Side-chain changes in a minibinder against a Streptomyces DUF317 protein

The target is a DUF317 domain-containing protein from Streptomyces.

Target sequence: MTQQLPHAPYIEAVTDALTAAGLPPAEVDVRDDETRGTHCYLDAVVTLTPEASGIHAGRFEHGLILVWEWHTGLEEGGDERGPVWQWAWRNEDGSNQLPEWLPVAGYASPHSVVTAAQRVLADPRPYRAGERVNGVLWGRADELDAACEAWAAAETGE

Starting binder sequence: SPRARLKRMLIRILEELKERIQELYDEWKAAGGKDKELRGQIAFLKRIYRMIKIKFYGILKSKDD

Structure prediction before any mutation:
């Protein structure tokens, strides 16, 4: 019996917004860490290519990915709790360069994620945490945060 | 093919990482969940595991030749 992962509705809202903005993803993958009893992160990979998404083929010959990660923050010395948006160049063989920060909050509204993606497409470079396009959050951000926390808590006792 | 061989090798590495992470986590829990050194080892291996899954995303999802 398959359960929908807690971030699936958010990622769907973001990919719907990307499609509406003329950037339909080539692929969308919503995942967990697959480490039973040790849940530490959720992620999603959104693939944009010139062929499927209409991005500039000369600049993004093999496309790029947008990556969302949510971490429990439970590992001392590990990643902080909460989400982050990142992006990476896609290589010819389908592998990716190391991700860079997307200039948007981890719980950013779908529209803000689209704006940040468009900024990276226009000016592909590393961005710093202070370079966010805006601070607008998804209207269901609190619900999403609680759902991710509940997911993490439900697997800890097993 | 070289890509298929790489994919199989990455899957094997990921499985070995998952097993080691689980072993360390079980040890960490058995020690009362306060051992900072074990916690750091778990965090380090999970970071490598996560990096492989993202960096080689397209290869891991590719069809074998």
């Amino acid at each position: 019996m398959t359960q929908q992962l807690p971030h699936a509705p958010y990622i769907e809202a973001v990919t719907d917004a990307l499609t509406a903005a003329g950037l339909p993803p080539a692929e969308v993958d919503v995942r967990d860490d697959e480490t039973r009893g040790t849940h530490c992160y959720l992620d999603a990979v959104v693939t944009l290519t010139p062929e499927a998404s209409g991005i500039h083929a000369g600049r993004f010959e093999h496309g790029l990915i947008l990556v969302w990660e949510w971490h429990t923050g439970l590992e001392e010395g590990g990643d902080e709790r909460g989400p982050v948006w990142q992006w990476a160049w896609r290589n010819e063989d389908g592998s990716n360069q190391l991700p860079e920060w997307l200039p948007v909050a981890g719980y950013a509204s779908p529209h803000s994620v689209v704006t940040a993606a468009q900024r990276v497409l226009a000016d592909p470079r590393p961005y710093r945490a202070g370079e966010r396009v805006n601070g607008v959050l998804w209207g269901r951000a609190d619900e999403l945060d609680a759902a991710c926390e509940a997911w993490a808590a439900a697997e800890t006792g097993e | 093919s070289p890509r298929a061989r790489l994919k199989r090798m990455l899957i094997r590495i990921l499985e070995e990482l998952k097993e080691r992470i689980q072993e360390l986590y079980d040890e960490w829990k058995a020690a009362g969940g306060k051992d900072k050194e074990l916690r750091g080892q778990i965090a380090f291996l999970k970071r490598i595991y996560r990096m492989i899954k993202i960096k080689f995303y397209g290869i891991l999802k590719s069809k074998d030749d």

Every structure here is a computed model of binder and target together, and every binding outcome is a prediction, not a measurement.

What does K55E + K61Y do to the starting design, which serves as the current lead?

Result: Predicted affinity falls sharply, and the mutant is dropped. Both positions lie in the binder's second helix, where K55 hydrogen-bonds with the backbone of target N96 and K61 forms salt bridges with target E27 and D29. The mutant cannot be placed reliably on the target. Removing positive charge and adding negative charge plausibly suits this acidic surface poorly, but neither change can be singled out.

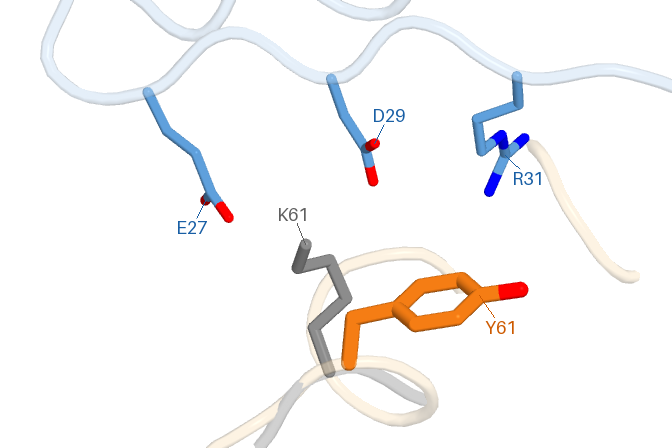
K61Y, laid onto the starting pose near target E27, D29 and R31, with the old side chain gray, the new one orange and target residues blue, as in all close-ups. In every panel, a dashed line is a polar contact in that particular model; the text goes by what most predictions agree on, which may be fewer bonds.

How does A43N, also in the second helix, fare?

Result: Predicted binding is weaker, so alanine stays. A43 rests against target E75. Asparagine keeps that contact and adds a hydrogen bond to the backbone of target E76, so the contacts alone do not explain the loss. The site may favor a small residue that readily forms a helix.

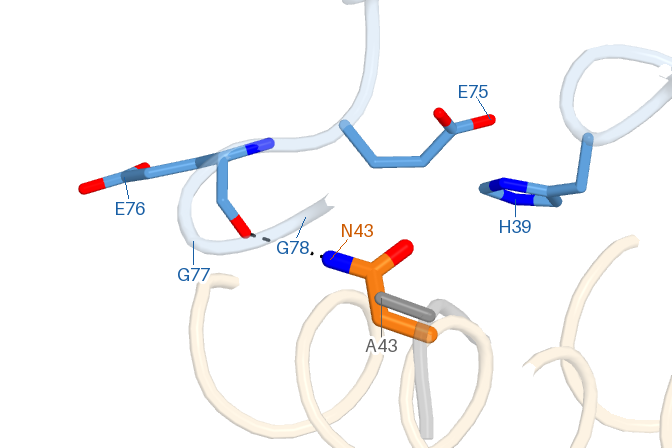
A43N beside target E75, E76, G77 and G78.

What happens with G40Y + K55M?

Result: A predicted gain makes this mutant the current lead. In the second helix, G40 only grazes target E76, whereas tyrosine lies against both E76 and G77. M55 preserves the backbone hydrogen bond with target N96 and adds packing against target L98, a natural partner for a flexible, nonpolar side chain. Either change could be responsible.

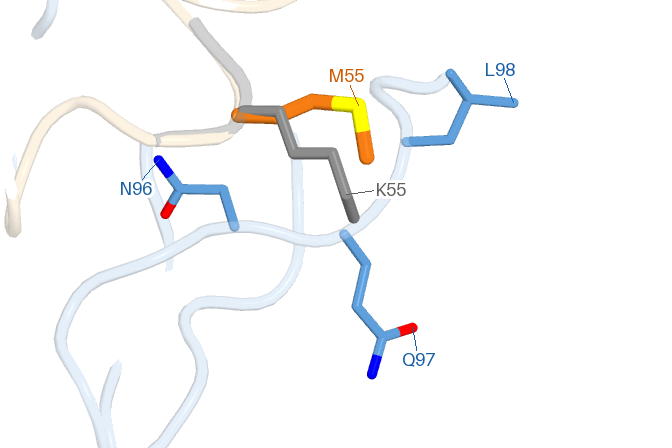
K55M beside target N96, Q97 and L98.

What is the effect of A43E?

Result: This change is expected to hurt badly and is discarded. Alanine sits against target E75, and with glutamate the model finds no dependable binding arrangement. A longer, negative side chain would face target E75 and E76, so repulsion may add to the preference for alanine that A43N suggests.

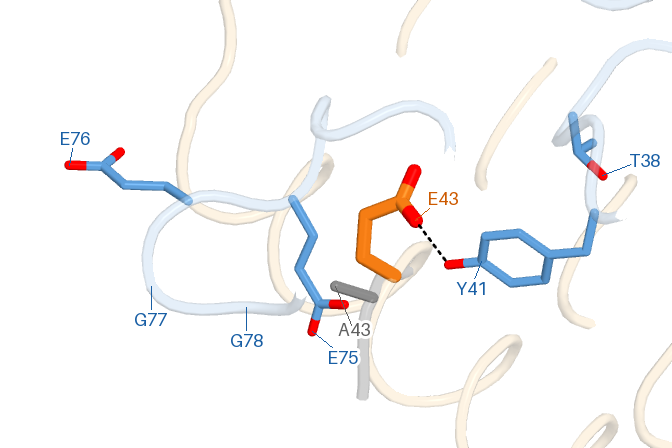
A43E near target Y41, E75, E76 and G77.

How does K18H + I42N compare with the current lead?

Result: It underperforms by a wide margin in silico and is set aside. K18, in the first helix, brushes target E34, while histidine contacts target T35 and R36 and hydrogen-bonds to the R36 backbone. I42, in the second helix, loses its faint contact with target E75 on becoming asparagine. Elsewhere, binder Y49 loses its hydrogen bond to the backbone of target D33, and binder Y57 its packing on target E27, though binder F56 and K61 gain packing. The helices may have shifted, through either change.

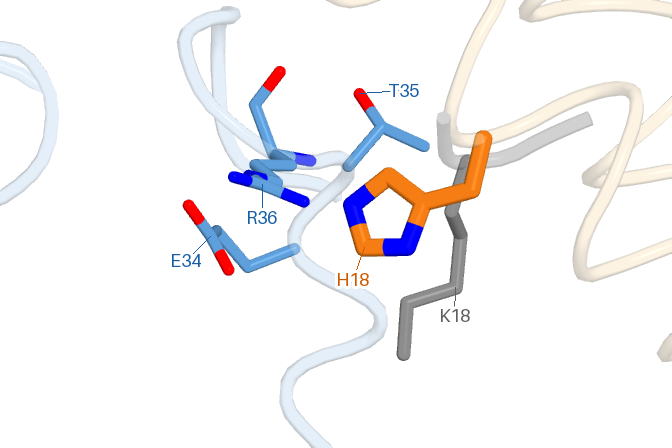
K18H beside target E34, T35 and R36.

Where does A43P + F56L leave the design?

Result: Predicted affinity falls, and neither change is kept. P43 meets target G77 and G78 instead of E75, and L56 gives up phenylalanine's light touch on target S95. Contacts form elsewhere, but binder K36 and Y40 come off target E76, and binder R39 loses its hydrogen bond to the backbone of target L74. Proline may distort this part of the helix, although F56L could contribute.

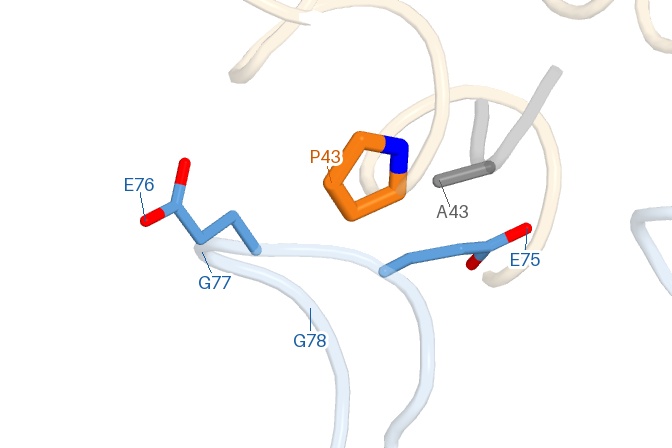
A43P beside target E75, E76, G77 and G78.

What does K18A do?

Result: The mutant shows a predicted loss, so lysine remains. K18 only skims target E34, and alanine has no lasting contact with the target. Binder K36 gains a salt bridge with target E76, but the Y49 hydrogen bond and the Y57 packing lost with K18H + I42N disappear again. Lysine may help seat the binder beside the acidic loop around target D33 and E34.

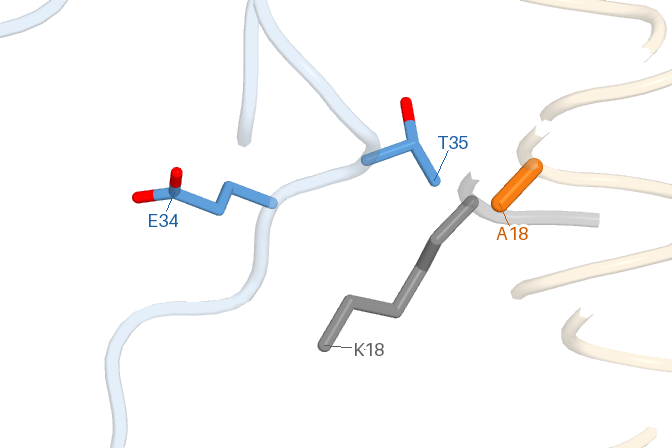
K18A near target E34 and T35.

How does R3I + Y57H perform?

Result: It outperforms the current lead in silico and takes its place. Position 3, early in the first helix, has only a glancing contact with target D93 as either residue. In the second helix, Y57 hydrogen-bonds to target E27 and D29 and packs against them, R31 and V45. H57 keeps just the D29 hydrogen bond and the V45 packing, while binder I54 gains contact with target E69 and binder K61 with target E27. The smaller ring may let its neighbors settle closer, but the two changes are not tested apart.

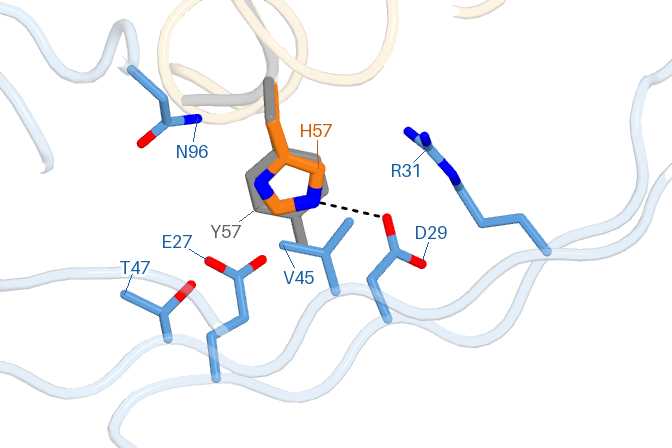
Y57H among target E27, D29, R31 and V45.

What follows from Y40H + R50F?

Result: Predicted binding weakens, and the current lead stands. H40 touches target E76 and G77 just as tyrosine does. R50, midway along the second helix, packs against target Y41, E69 and H71 and forms salt bridges with E69 and D79. Phenylalanine contacts only target D33 and Y41. Binder K53 gains a salt bridge with D33, but both it and binder Y49 lose hydrogen bonds along target R31 to D33. Losing arginine's charge pairing is the likelier cause, though this pair cannot establish that.

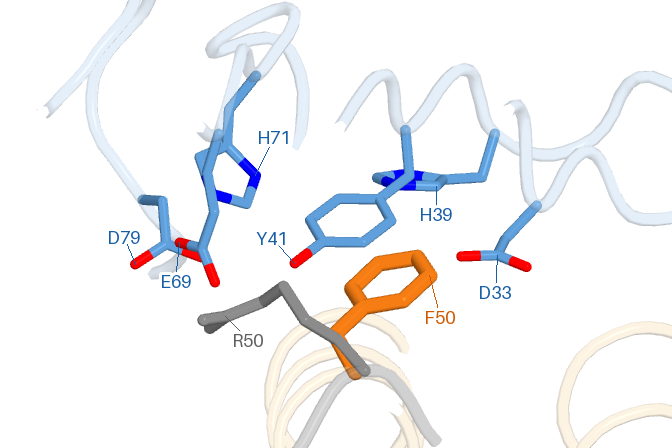
R50F among target D33, Y41, E69, H71 and D79.

What does M51P do in the second helix?

Result: It is expected to hurt, and methionine is retained. M51 makes light contact with target L98, which proline loses. Binder K46 gains a hydrogen bond to target T35, but binder R50 and I54 no longer pack against target E69. Proline cannot donate the backbone hydrogen bond a helix needs, so it probably displaces these neighbors.

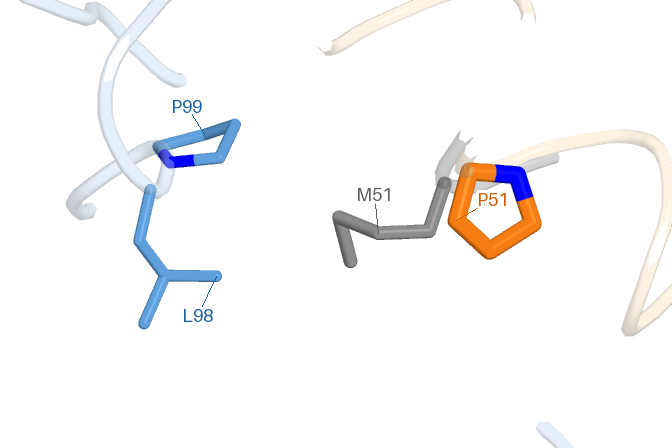
M51P near target L98 and P99.

How does the design respond to K53E?

Result: The predicted loss is large, and the change is rejected. K53, in the second helix, lies against target R31 despite their shared positive charge, and hydrogen-bonds with R31 and the backbone of target D32. Glutamate forms a salt bridge with R31 but loses those hydrogen bonds and comes near the negative target D33. Binder Y49 also loses its hold on target D33 and T35. The surrounding acidic residues seem to matter more than the lone arginine.

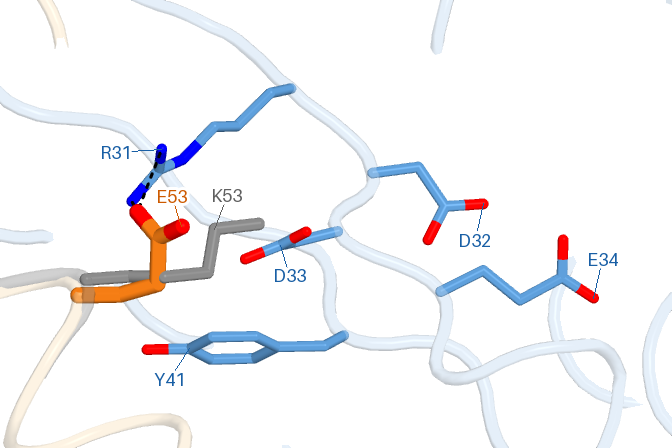
K53E among target R31, D32, D33, E34 and Y41.

How does the design respond to K53R?

Result: Predicted affinity rises, and this mutant becomes the current lead. Arginine keeps lysine's contacts with target R31 and D32, and adds packing on D33, a salt bridge with E34 and a hydrogen bond to Y41. Its longer reach and broad, positive tip can serve several partners at once. That apparently outweighs the nearby charge of target R31 and the loss of binder I54's packing on target E69.

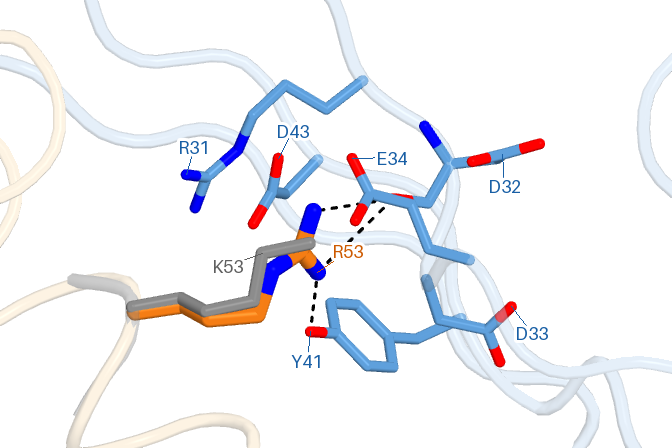
K53R among target R31, D32, D33, E34 and Y41.

What difference does A31K make?

Result: Predicted affinity is essentially unchanged, so the current lead stays. Binder position 31 is in the first helix, and neither alanine nor lysine makes a persistent contact with the target. The added charge has no target partner within reach.

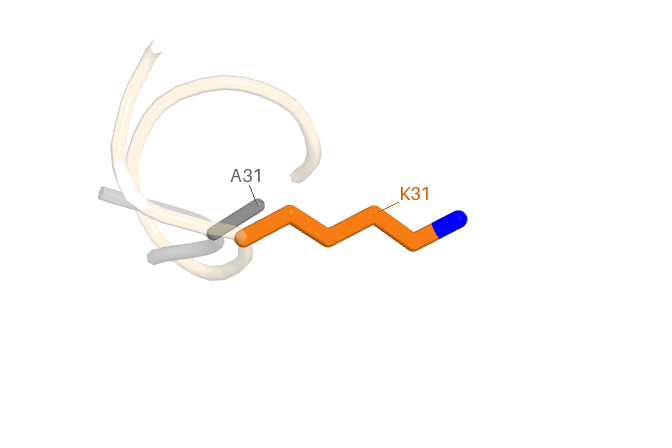
A31K, with no target residue close enough to be drawn.

What about P2A + A31K?

Result: The mutant performs about level with the current lead in silico and is not adopted. Position 2, at the start of the binder's first helix, stays clear of the target as proline or alanine, and position 31 again finds no partner. Both appear to tolerate these changes because they lie outside the interface.

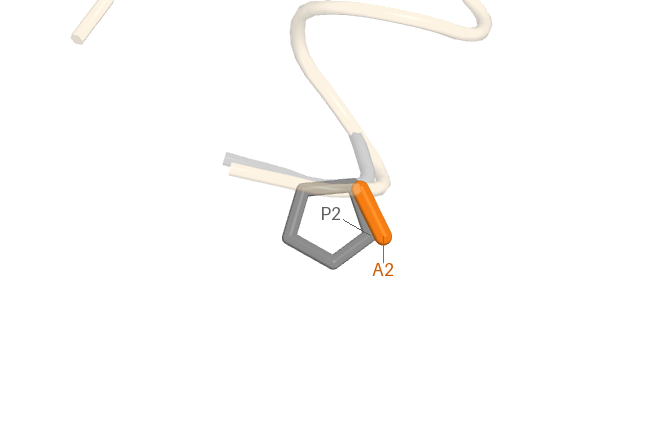
P2A, with no target residue close enough to be drawn.

What comes of G33R?

Result: There is no clear predicted gain or loss, and glycine stays. Binder position 33 lies in the loop between the helices. Neither glycine nor the much longer arginine holds a contact with the target in this comparison.

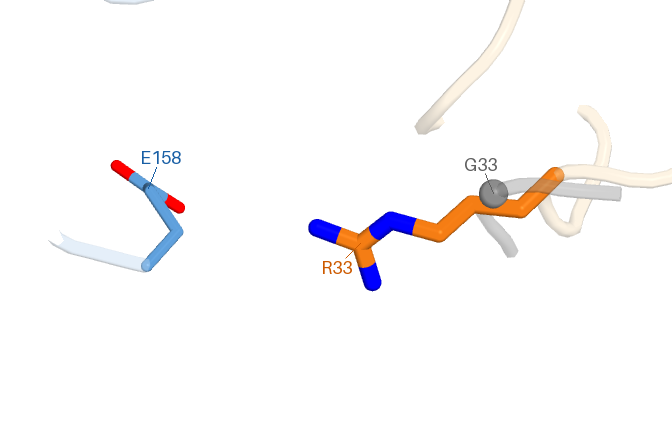
G33R with target E158.

How does R47E fare?

Result: Predicted binding is weaker, so arginine is kept. From the second helix, R47 donates a hydrogen bond to the backbone of target G77. Glutamate loses that bond and brings a negative charge close to target D79. Both effects probably work against it on this acidic loop.

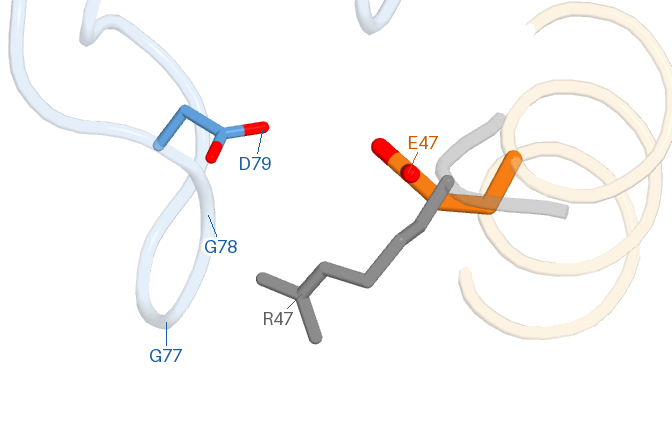
R47E beside target G77, G78 and D79.

What is the effect of Y40K?

Result: Predicted affinity holds roughly steady, and tyrosine stays. Y40 rests on target G77 in the current lead, whereas lysine rests on target E76 without forming a salt bridge. One surface contact seems to replace another of similar value.

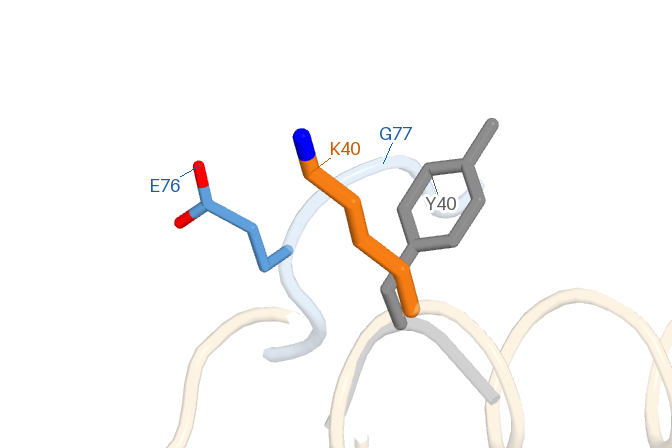
Y40K beside target E76 and G77.

What happens with G33R + Y40G?

Result: Predicted binding is much the same, and the current lead remains. Here binder R33 forms a salt bridge with target E158, while G40 gives up tyrosine's packing on target G77 and only brushes E76. The effects could cancel, but together with Y40K this suggests that position 40 needs no aromatic ring. It also points to K55M as the likelier source of the predicted gain from G40Y + K55M.

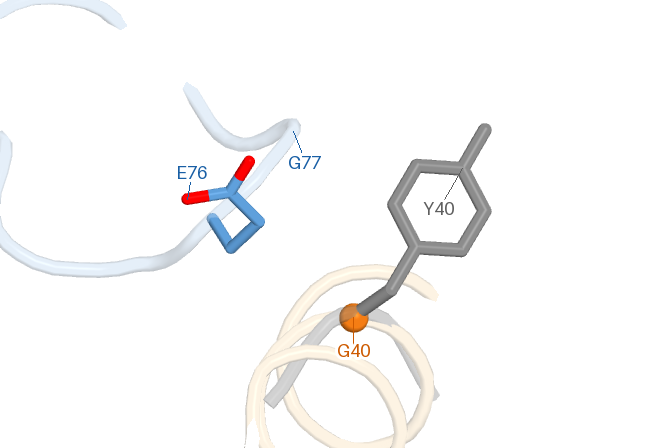
Y40G beside target E76 and G77.

The best design overall carries R3I + G40Y + K53R + K55M + Y57H. Its predicted binding is far stronger than that of the starting design, and its interface is modeled with confidence.

Final binder sequence: SPIARLKRMLIRILEELKERIQELYDEWKAAGGKDKELRYQIAFLKRIYRMIRIMFHGILKSKDD

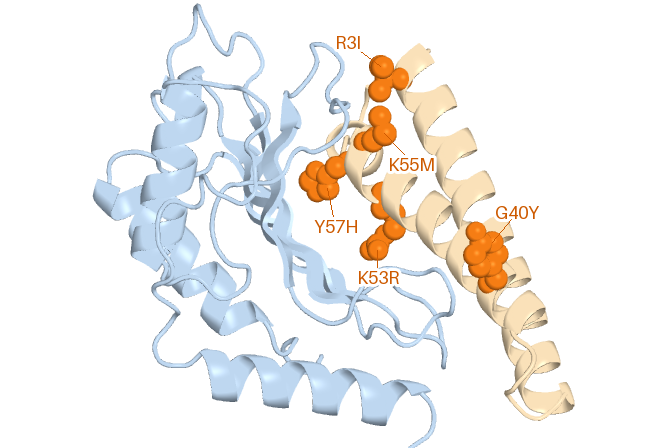
The whole final complex, with the target pale blue, the binder pale orange and the side chains that differ from the start as orange spheres.

The predictions favor a binder whose second helix presents long, positive side chains to the target's acidic surface. The clearest cases are arginine at 53, reaching target D33, E34 and Y41, and arginine at 47, bonding to the backbone of target G77. In the final model, binder R50 also pairs with target E69 and D79, binder K61 with target E27 and D29, and binder K36 and K46 with target E76 and E75 respectively. Lysine is preferred at 18 in the first helix.

Alongside these charges, the models favor alanine at 43 and nonpolar packing by binder I54 and M55 on target V67 and L98, supported by backbone hydrogen bonds to target G94 and N96. Binder Y49 holds target D33 and Y41, and binder H57 fits against target D29 and V45, although the histidine's own benefit is not isolated. Binder positions 2, 31, 33 and 40 appear tolerant. The predictions argue against glutamate at 43, 47 or 53, asparagine at 43, and proline within the binding helix, even where such a change brings a new hydrogen bond or salt bridge.